The starting design is a 72-residue minibinder set against a copper(I)-binding protein from Pseudomonadota.

Target sequence: MKTLFRTAAFALFATSLSFSAIAHDHSKMGQNDAAAMSEEMMEPVEAGDLTLSDAFTRATLPGAKVGGGYLKIANSSSEADRLIGGSSPAAERVEVHEMKMDGNVMQMRQLKDGLEIPAGGSAELTPGGLHLMLMNITKPLKEGDMIPVTLEFAKAGKVEVQFMVGAANASSMEHN

Starting binder: DDERTVTIRREGDRIEVTLERRVDGRTTRYPPLRFSSLAEMMAYPGRTPPADPDGNENFINTAMEDFYLQLQ

Backbone model:
């Protein structure tokens, strides 16, 4: 909020000349660039007819070599797409997994053929359901980190998304 | 191809964790892990860890964490 008021004030006075200094008048404040990038990472990513939003991971337990990834994927196309998998510098590979709960039994498995994103529909990847698995992570995922993940879709191709590392307890998932 | 399925069964306080892995059409069923409580299960990664050349232990540990969180 305070940063937005400072930025707006500068933008107003520099209307006649601020576009001339877009790259530099204010790149001297690396903190402002970081804040702007954080705000952009909260916004959905558009890739053709796909909209990817709310991307996050959980902080890993000590010694964990895998991490979960979650997001929403909306498809405005009249044709279905398919999430095949992905990649990240934070992991050896990224796979699509499914968790199912049936009373006293839980089963988690890989969706080897990927995940369909229905025409005009969506898919939600959530803890306890469909999710990404970052296999053989290179370092523990720490709350507050941003993890780049490139998702691969059969039709849309490769889409890079920034995943925010949240708390290990997934406090936002407990409200659902 | 390399596919993993973890199944966690709970009966009373007892928990059984089973890993099945399919590589190029060949299925390996690993010996199950058995715990007498959720607390014992959640302490598993903090014990003396065995060698984990395939990353199977970490895959199992993630499944146990997810199972625990679903019960909360």
């Amino acid at each position: 909020m305070k940063t937005l008021f400072r930025t707006a004030a500068f933008a107003l006075f520099a209307t006649s000349l601020s576009f001339s200094a877009i790259a530099h008048d204010h790149s001297k404040m690396g903190q402002n660039d970081a804040a702007a990038m954080s705000e952009e990472m909260m916004e959905p990513v558009e890739a053709g007819d796909l909209t990817l939003s709310d991307a996050f991971t959980r902080a890993t337990l000590p010694g964990a070599k895998v991490g979960g990834g979650y997001l929403k994927i909306a498809n405005s196309s009249s044709e279905a797409d398919r999430l095949i998998g992905g990649s990240s510098p934070a992991a050896e590979r990224v796979e699509v997994h499914e968790m199912k709960m049936d009373g006293n039994v839980m089963q988690m498995r890989q969706l080897k053929d990927g995940l369909e994103i229905p025409a005009g529909g969506s898919a939600e990847l959530t803890p306890g359901g469909l999710h990404l698995m970052l296999m053989n992570i290179t370092k523990p995922l720490k709350e507050g980190d941003m993890i780049p993940v490139t998702l691969e879709f059969a039709k849309a191709g490769k889409v890079e998304v920034q995943f925010m590392v949240g708390a290990a307890n997934a406090s936002s998932m407990e409200h659902n | 191809d390399d596919e993993r399925t973890v199944t966690i069964r709970r009966e009373g306080d007892r928990i059984e964790v089973t890993l099945e892995r399919r590589v190029d059409g060949r299925t390996t069923r690993y010996p199950p892990l058995r715990f007498s409580s959720l607390a014992e299960m959640m302490a598993y990664p903090g014990r003396t860890p065995p060698a984990d050349p395939d990353g199977n232990e970490n895959f199992i540990n993630t499944a146990m964490e997810d199972f625990y969180l679903q019960l909360q």

The binder's first strand pairs with target Asn104, Met106 and Met108 through backbone hydrogen bonds. Its second helix covers a largely nonpolar surface that includes target Leu61, Val66 and several methionines. All structures and mutation effects here are computed, not measured. Residues belong to the binder unless marked as the target's.

## Mutant 1

Problem: Alanine in place of Val6 and tyrosine in place of Phe67: keep or toss?

Solution: Keep both; predicted binding improves. Strand position 6 retains its backbone bond to target Met108, which needs no large side chain. On the helix, tyrosine stays against target Met106 but eases off target Met101. Neither mutation can be credited alone.

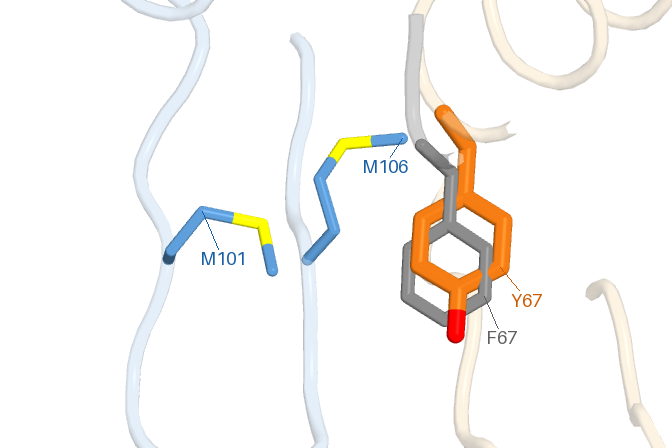
Tyrosine in place of Phe67 near target Met101 and Met106, with the old side chain gray, the new orange and the target blue. Only one of the repeated predictions is pictured each time, with dashes for its possible hydrogen bonds; some don't hold up in repeat predictions, and the text doesn't count them.

## Mutant 2

Problem: Which direction does binding move with alanine in place of Thr62 and arginine in place of Gln70?

Solution: Nowhere; the prediction stays about flat, and neither is kept. Helix position 62 holds target Val66 and Met133 but loses target Met108, while position 70 trades target Gly128 for target Met99 and Met101.

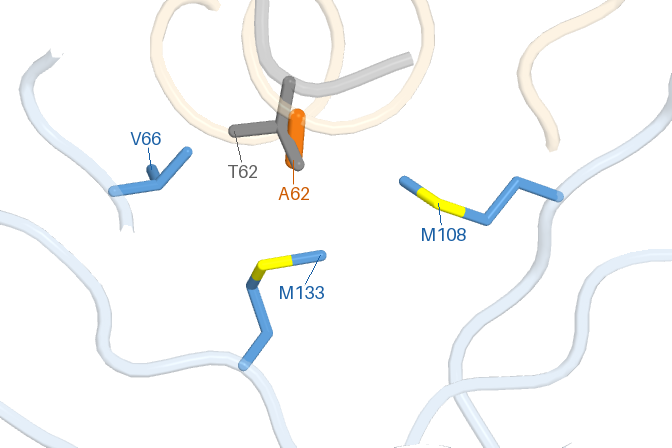
Alanine in place of Thr62, with target Val66, Met108 and Met133.

## Mutant 3

Problem: If glutamine in place of Glu3 and asparagine in place of Pro53 were the only differences from the running best, would binding remain the same?

Solution: Yes, it is expected to, roughly. Gln3 adds a hydrogen bond from the strand to the backbone of target Gln110, without evident benefit. Loop position 53 makes no lasting contact either way. Neither is kept.

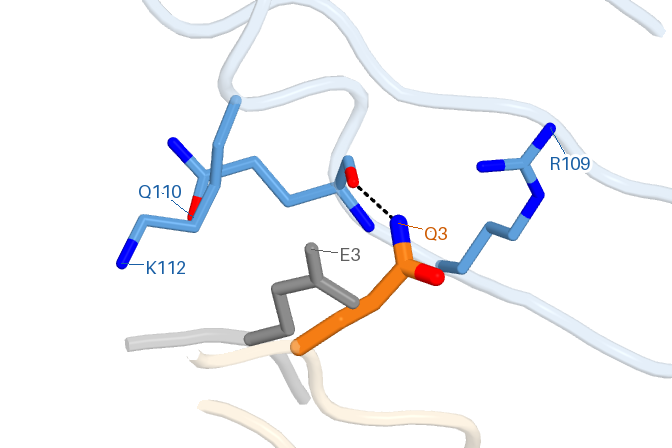
Glutamine in place of Glu3, with target Arg109, Gln110 and Lys112.

## Mutant 4

Problem: With leucine in place of Ala63, does the binder bind more or less avidly?

Solution: Far less avidly, by prediction, so alanine stays. Alanine on this helix rests against target Met108, and leucine also reaches target Met99 and Met106. However, Thr7 loses target Gln107, and Ile8 stops nestling against target Met106. The extra bulk probably crowds the strand.

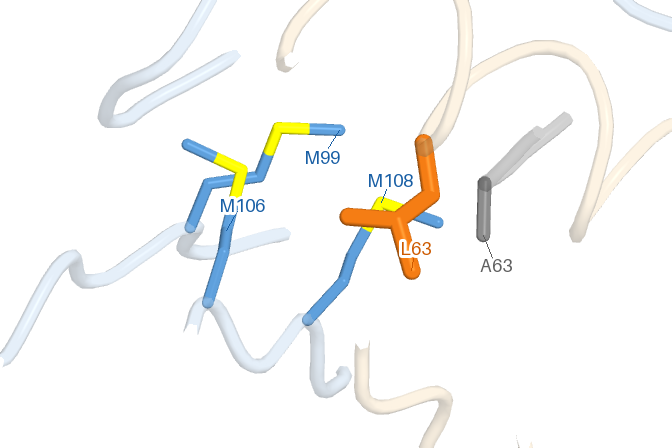
Leucine in place of Ala63, with target Met99, Met106 and Met108.

## Mutant 5

Problem: Say we put threonine in place of Gly46 and alanine in place of Thr62. Gain, loss, or no real change?

Solution: A predicted gain, and both carry forward. Loop residue Thr46 brushes target Gly63, Ala62 retains target Val66, Met108 and Met133, and Phe59 gains target Gln110. Alanine may suit this nonpolar patch, though its effect is not isolated.

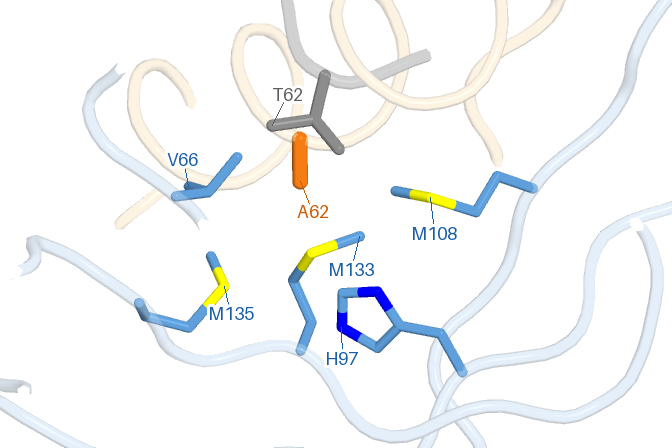
Alanine in place of Thr62, with target Val66, His97, Met108, Met133 and Met135.

## Mutant 6

Problem: Evaluate the effect on affinity of aspartate in place of Asn61.

Solution: Computed affinity increases, and aspartate is kept. Either helix residue only grazes target Lys65 and Val66, but a negative charge plausibly attracts the lysine. Elsewhere, Thr48 settles against target Lys65 and Asn136, and Asn58 hydrogen-bonds to target Arg93.

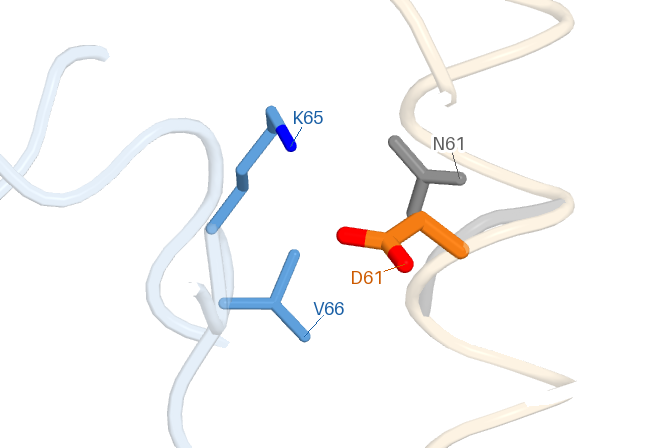
Aspartate in place of Asn61, with target Lys65 and Val66.

## Mutant 7

Problem: Threonine in place of Ala62 and aspartate in place of Glu65: keep or toss?

Solution: Toss; predicted binding worsens greatly. Position 62 loses target Val66 and Met135, and the shorter Asp65 scarcely reaches that valine, on which glutamate rests. The recent Thr48 and Asn58 contacts vanish too, suggesting a shifted helix.

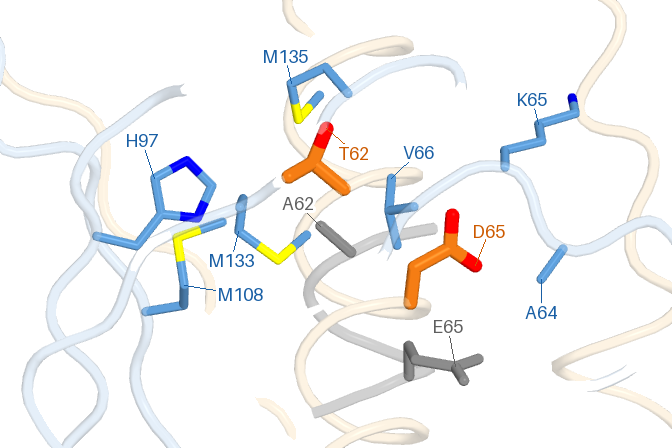
Threonine in place of Ala62 and aspartate in place of Glu65, near target Val66, Met108, Met133 and Met135.

## Mutant 8

Problem: Which direction does binding move with alanine in place of Asp1 and asparagine in place of Asp2?

Solution: Sharply downward in the prediction, so both are dropped. Ala1 newly grazes target Asp113, and position 2 still skims target Lys112, which explains little. Negative charge near that lysine may matter, and the same Thr48 and Asn58 contacts disappear.

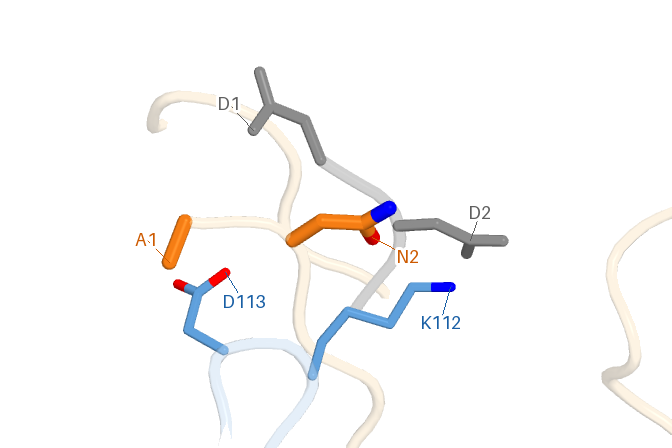
Alanine in place of Asp1 and asparagine in place of Asp2, with target Lys112 and Asp113.

## Mutant 9

Problem: If lysine in place of Thr48 and leucine in place of Asp66 were the only differences from the running best, would binding remain the same?

Solution: No, it is expected to decrease, and neither is kept. Loop position 48 leaves target Lys65 and Asn136, perhaps through charge repulsion. On the helix, leucine lies against target Met99, His131 and Met133 but forfeits aspartate's hydrogen bond to that histidine.

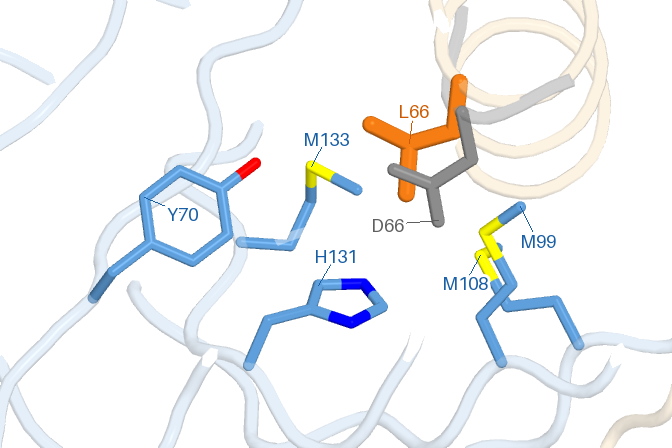
Leucine in place of Asp66, with target Met99, His131 and Met133.

## Mutant 10

Problem: With alanine in place of Gln70, does the binder bind more or less avidly?

Solution: Apparently neither; modelled binding looks unchanged, and glutamine stays. Alanine largely gives up target Met99 and Met101, so these contacts seem to contribute little at this end of the helix.

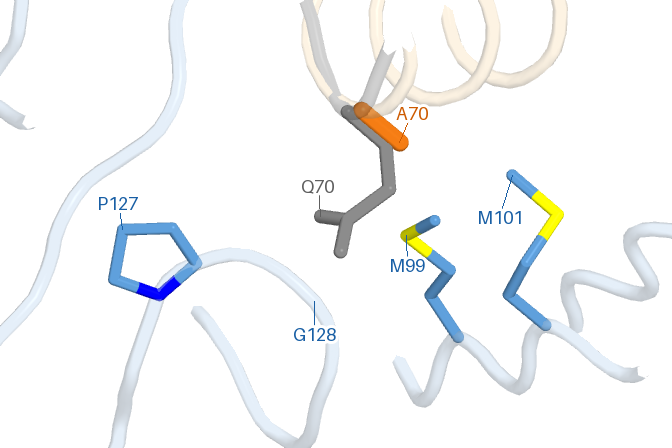
Alanine in place of Gln70, with target Met99, Met101, Pro127 and Gly128.

## Mutant 11

Problem: Say we put glutamine in place of Arg10, asparagine in place of Ala51 and valine in place of Glu65. Gain, loss, or no real change?

Solution: A predicted gain; all three join the running best. Strand position 10 keeps its backbone bonding to target Asn104, and loop position 51 stays off the interface. Val65 retains target Val66 and adds target Leu61, a nonpolar match that is the likeliest, though unproven, cause. Asn58 and Asp61 also gain hydrogen bonds to the target's backbone.

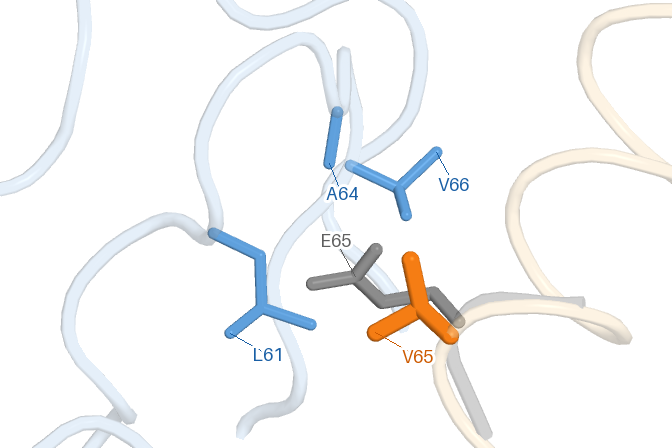
Valine in place of Glu65, with target Leu61, Ala64 and Val66.

## Mutant 12

Problem: Evaluate the effect on affinity of asparagine in place of Arg9 and serine in place of Phe59.

Solution: Computed affinity falls steeply, and both are dropped. Strand position 9 keeps target Val105 and adds a hydrogen bond to target Asn104. Serine, however, cannot replace the ring lying against target His97, Met108 and Arg109, and probably leaves a gap beneath the helix.

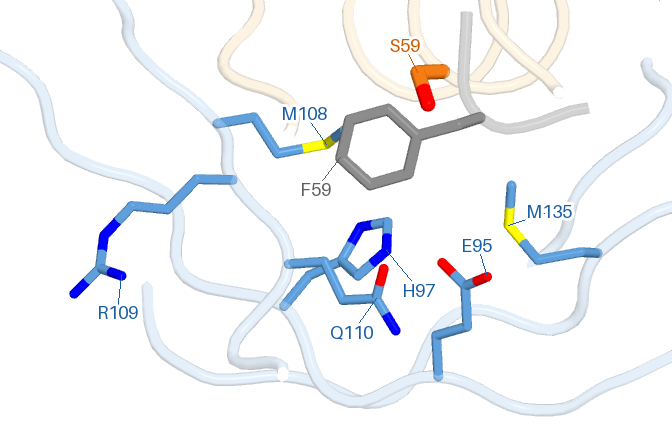
Serine in place of Phe59, with target His97, Met108, Arg109 and Met135.

## Mutant 13

Problem: Leucine in place of Ala6, leucine in place of Phe59 and methionine in place of Gln70: keep or toss?

Solution: Toss; predicted binding worsens. Leu6 adds side-chain contact with target Met108, and Met70 adds target Gly128. Leu59 keeps target Met108 but loses target His97 and Arg109, again suggesting that the ring matters.

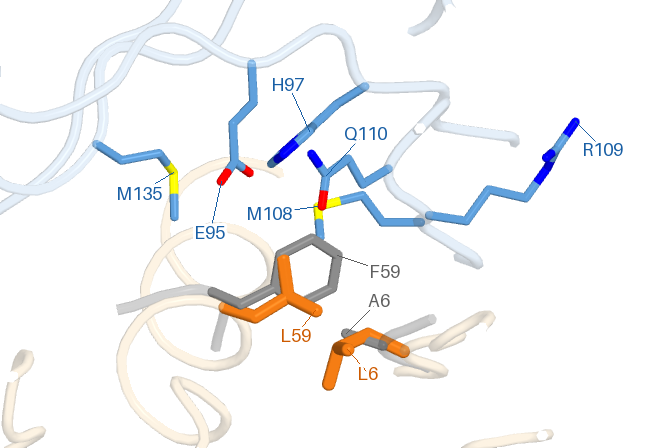
Leucine in place of both Phe59 and Ala6, with target His97, Met108 and Arg109.

## Mutant 14

Problem: Which direction does binding move with asparagine in place of Glu11 and methionine in place of Gln70?

Solution: Nowhere much, by prediction, and neither is kept. Strand position 11 only skims target Asn104 either way. Met70 retains target Met99 and Met101 and adds target Gly128, to no evident advantage.

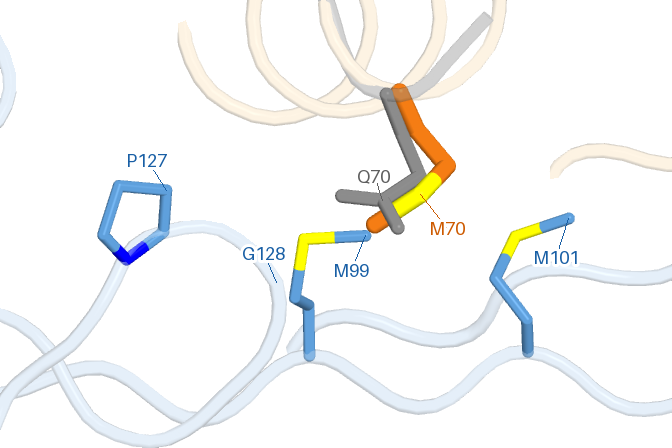
Methionine in place of Gln70, with target Met99, Met101, Pro127 and Gly128.

## Mutant 15

Problem: If serine in place of Arg4 and phenylalanine in place of Ala6 were the only differences from the running best, would binding remain the same?

Solution: No, it is expected to decrease greatly, so both are dropped. Strand position 4 escapes the like charge of target Arg93 but loses a salt bridge to target Glu95 and a backbone bond to target Gln110. Phe6 keeps the backbone bond to target Met108 and adds no contact. Either mutation could unsettle the strand.

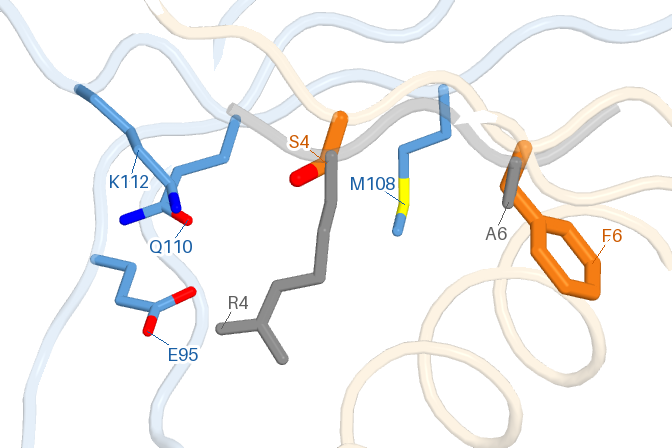
Serine in place of Arg4 and phenylalanine in place of Ala6, with target Glu95, Met108 and Gln110.

## The final design

The overall best is mutant 11, predicted to bind far better than the start, with a confidently modelled interface.

Final binder: DDERTATIRQEGDRIEVTLERRVDGRTTRYPPLRFSSLAEMMAYPTRTPPNDPDGNENFIDAAMVDYYLQLQ

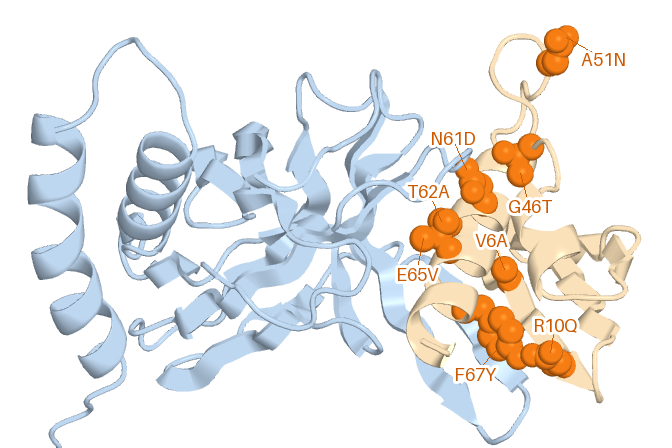
The final complex, with the target pale blue, the binder pale orange and side chains that differ from the start as orange spheres.

The predictions favor a strand paired to the target's backbone through positions 4, 6, 8 and 10, with Arg4 near target Glu95 and a small residue at 6. On the helix, they favor an aromatic ring at 59, alanines at 62 and 63 against the target's methionines, and valine at 65 beside target Leu61 and Val66. They also favor aspartates at 61 and 66, facing target Lys65 and His131 respectively. Most of these preferences are inferred from combined mutations; only those at 61 and 63 are isolated.

The predictions argue against bulk at 63 and, less certainly, against losing the ring at 59, removing the acidic N-terminal residues or placing lysine beside target Lys65.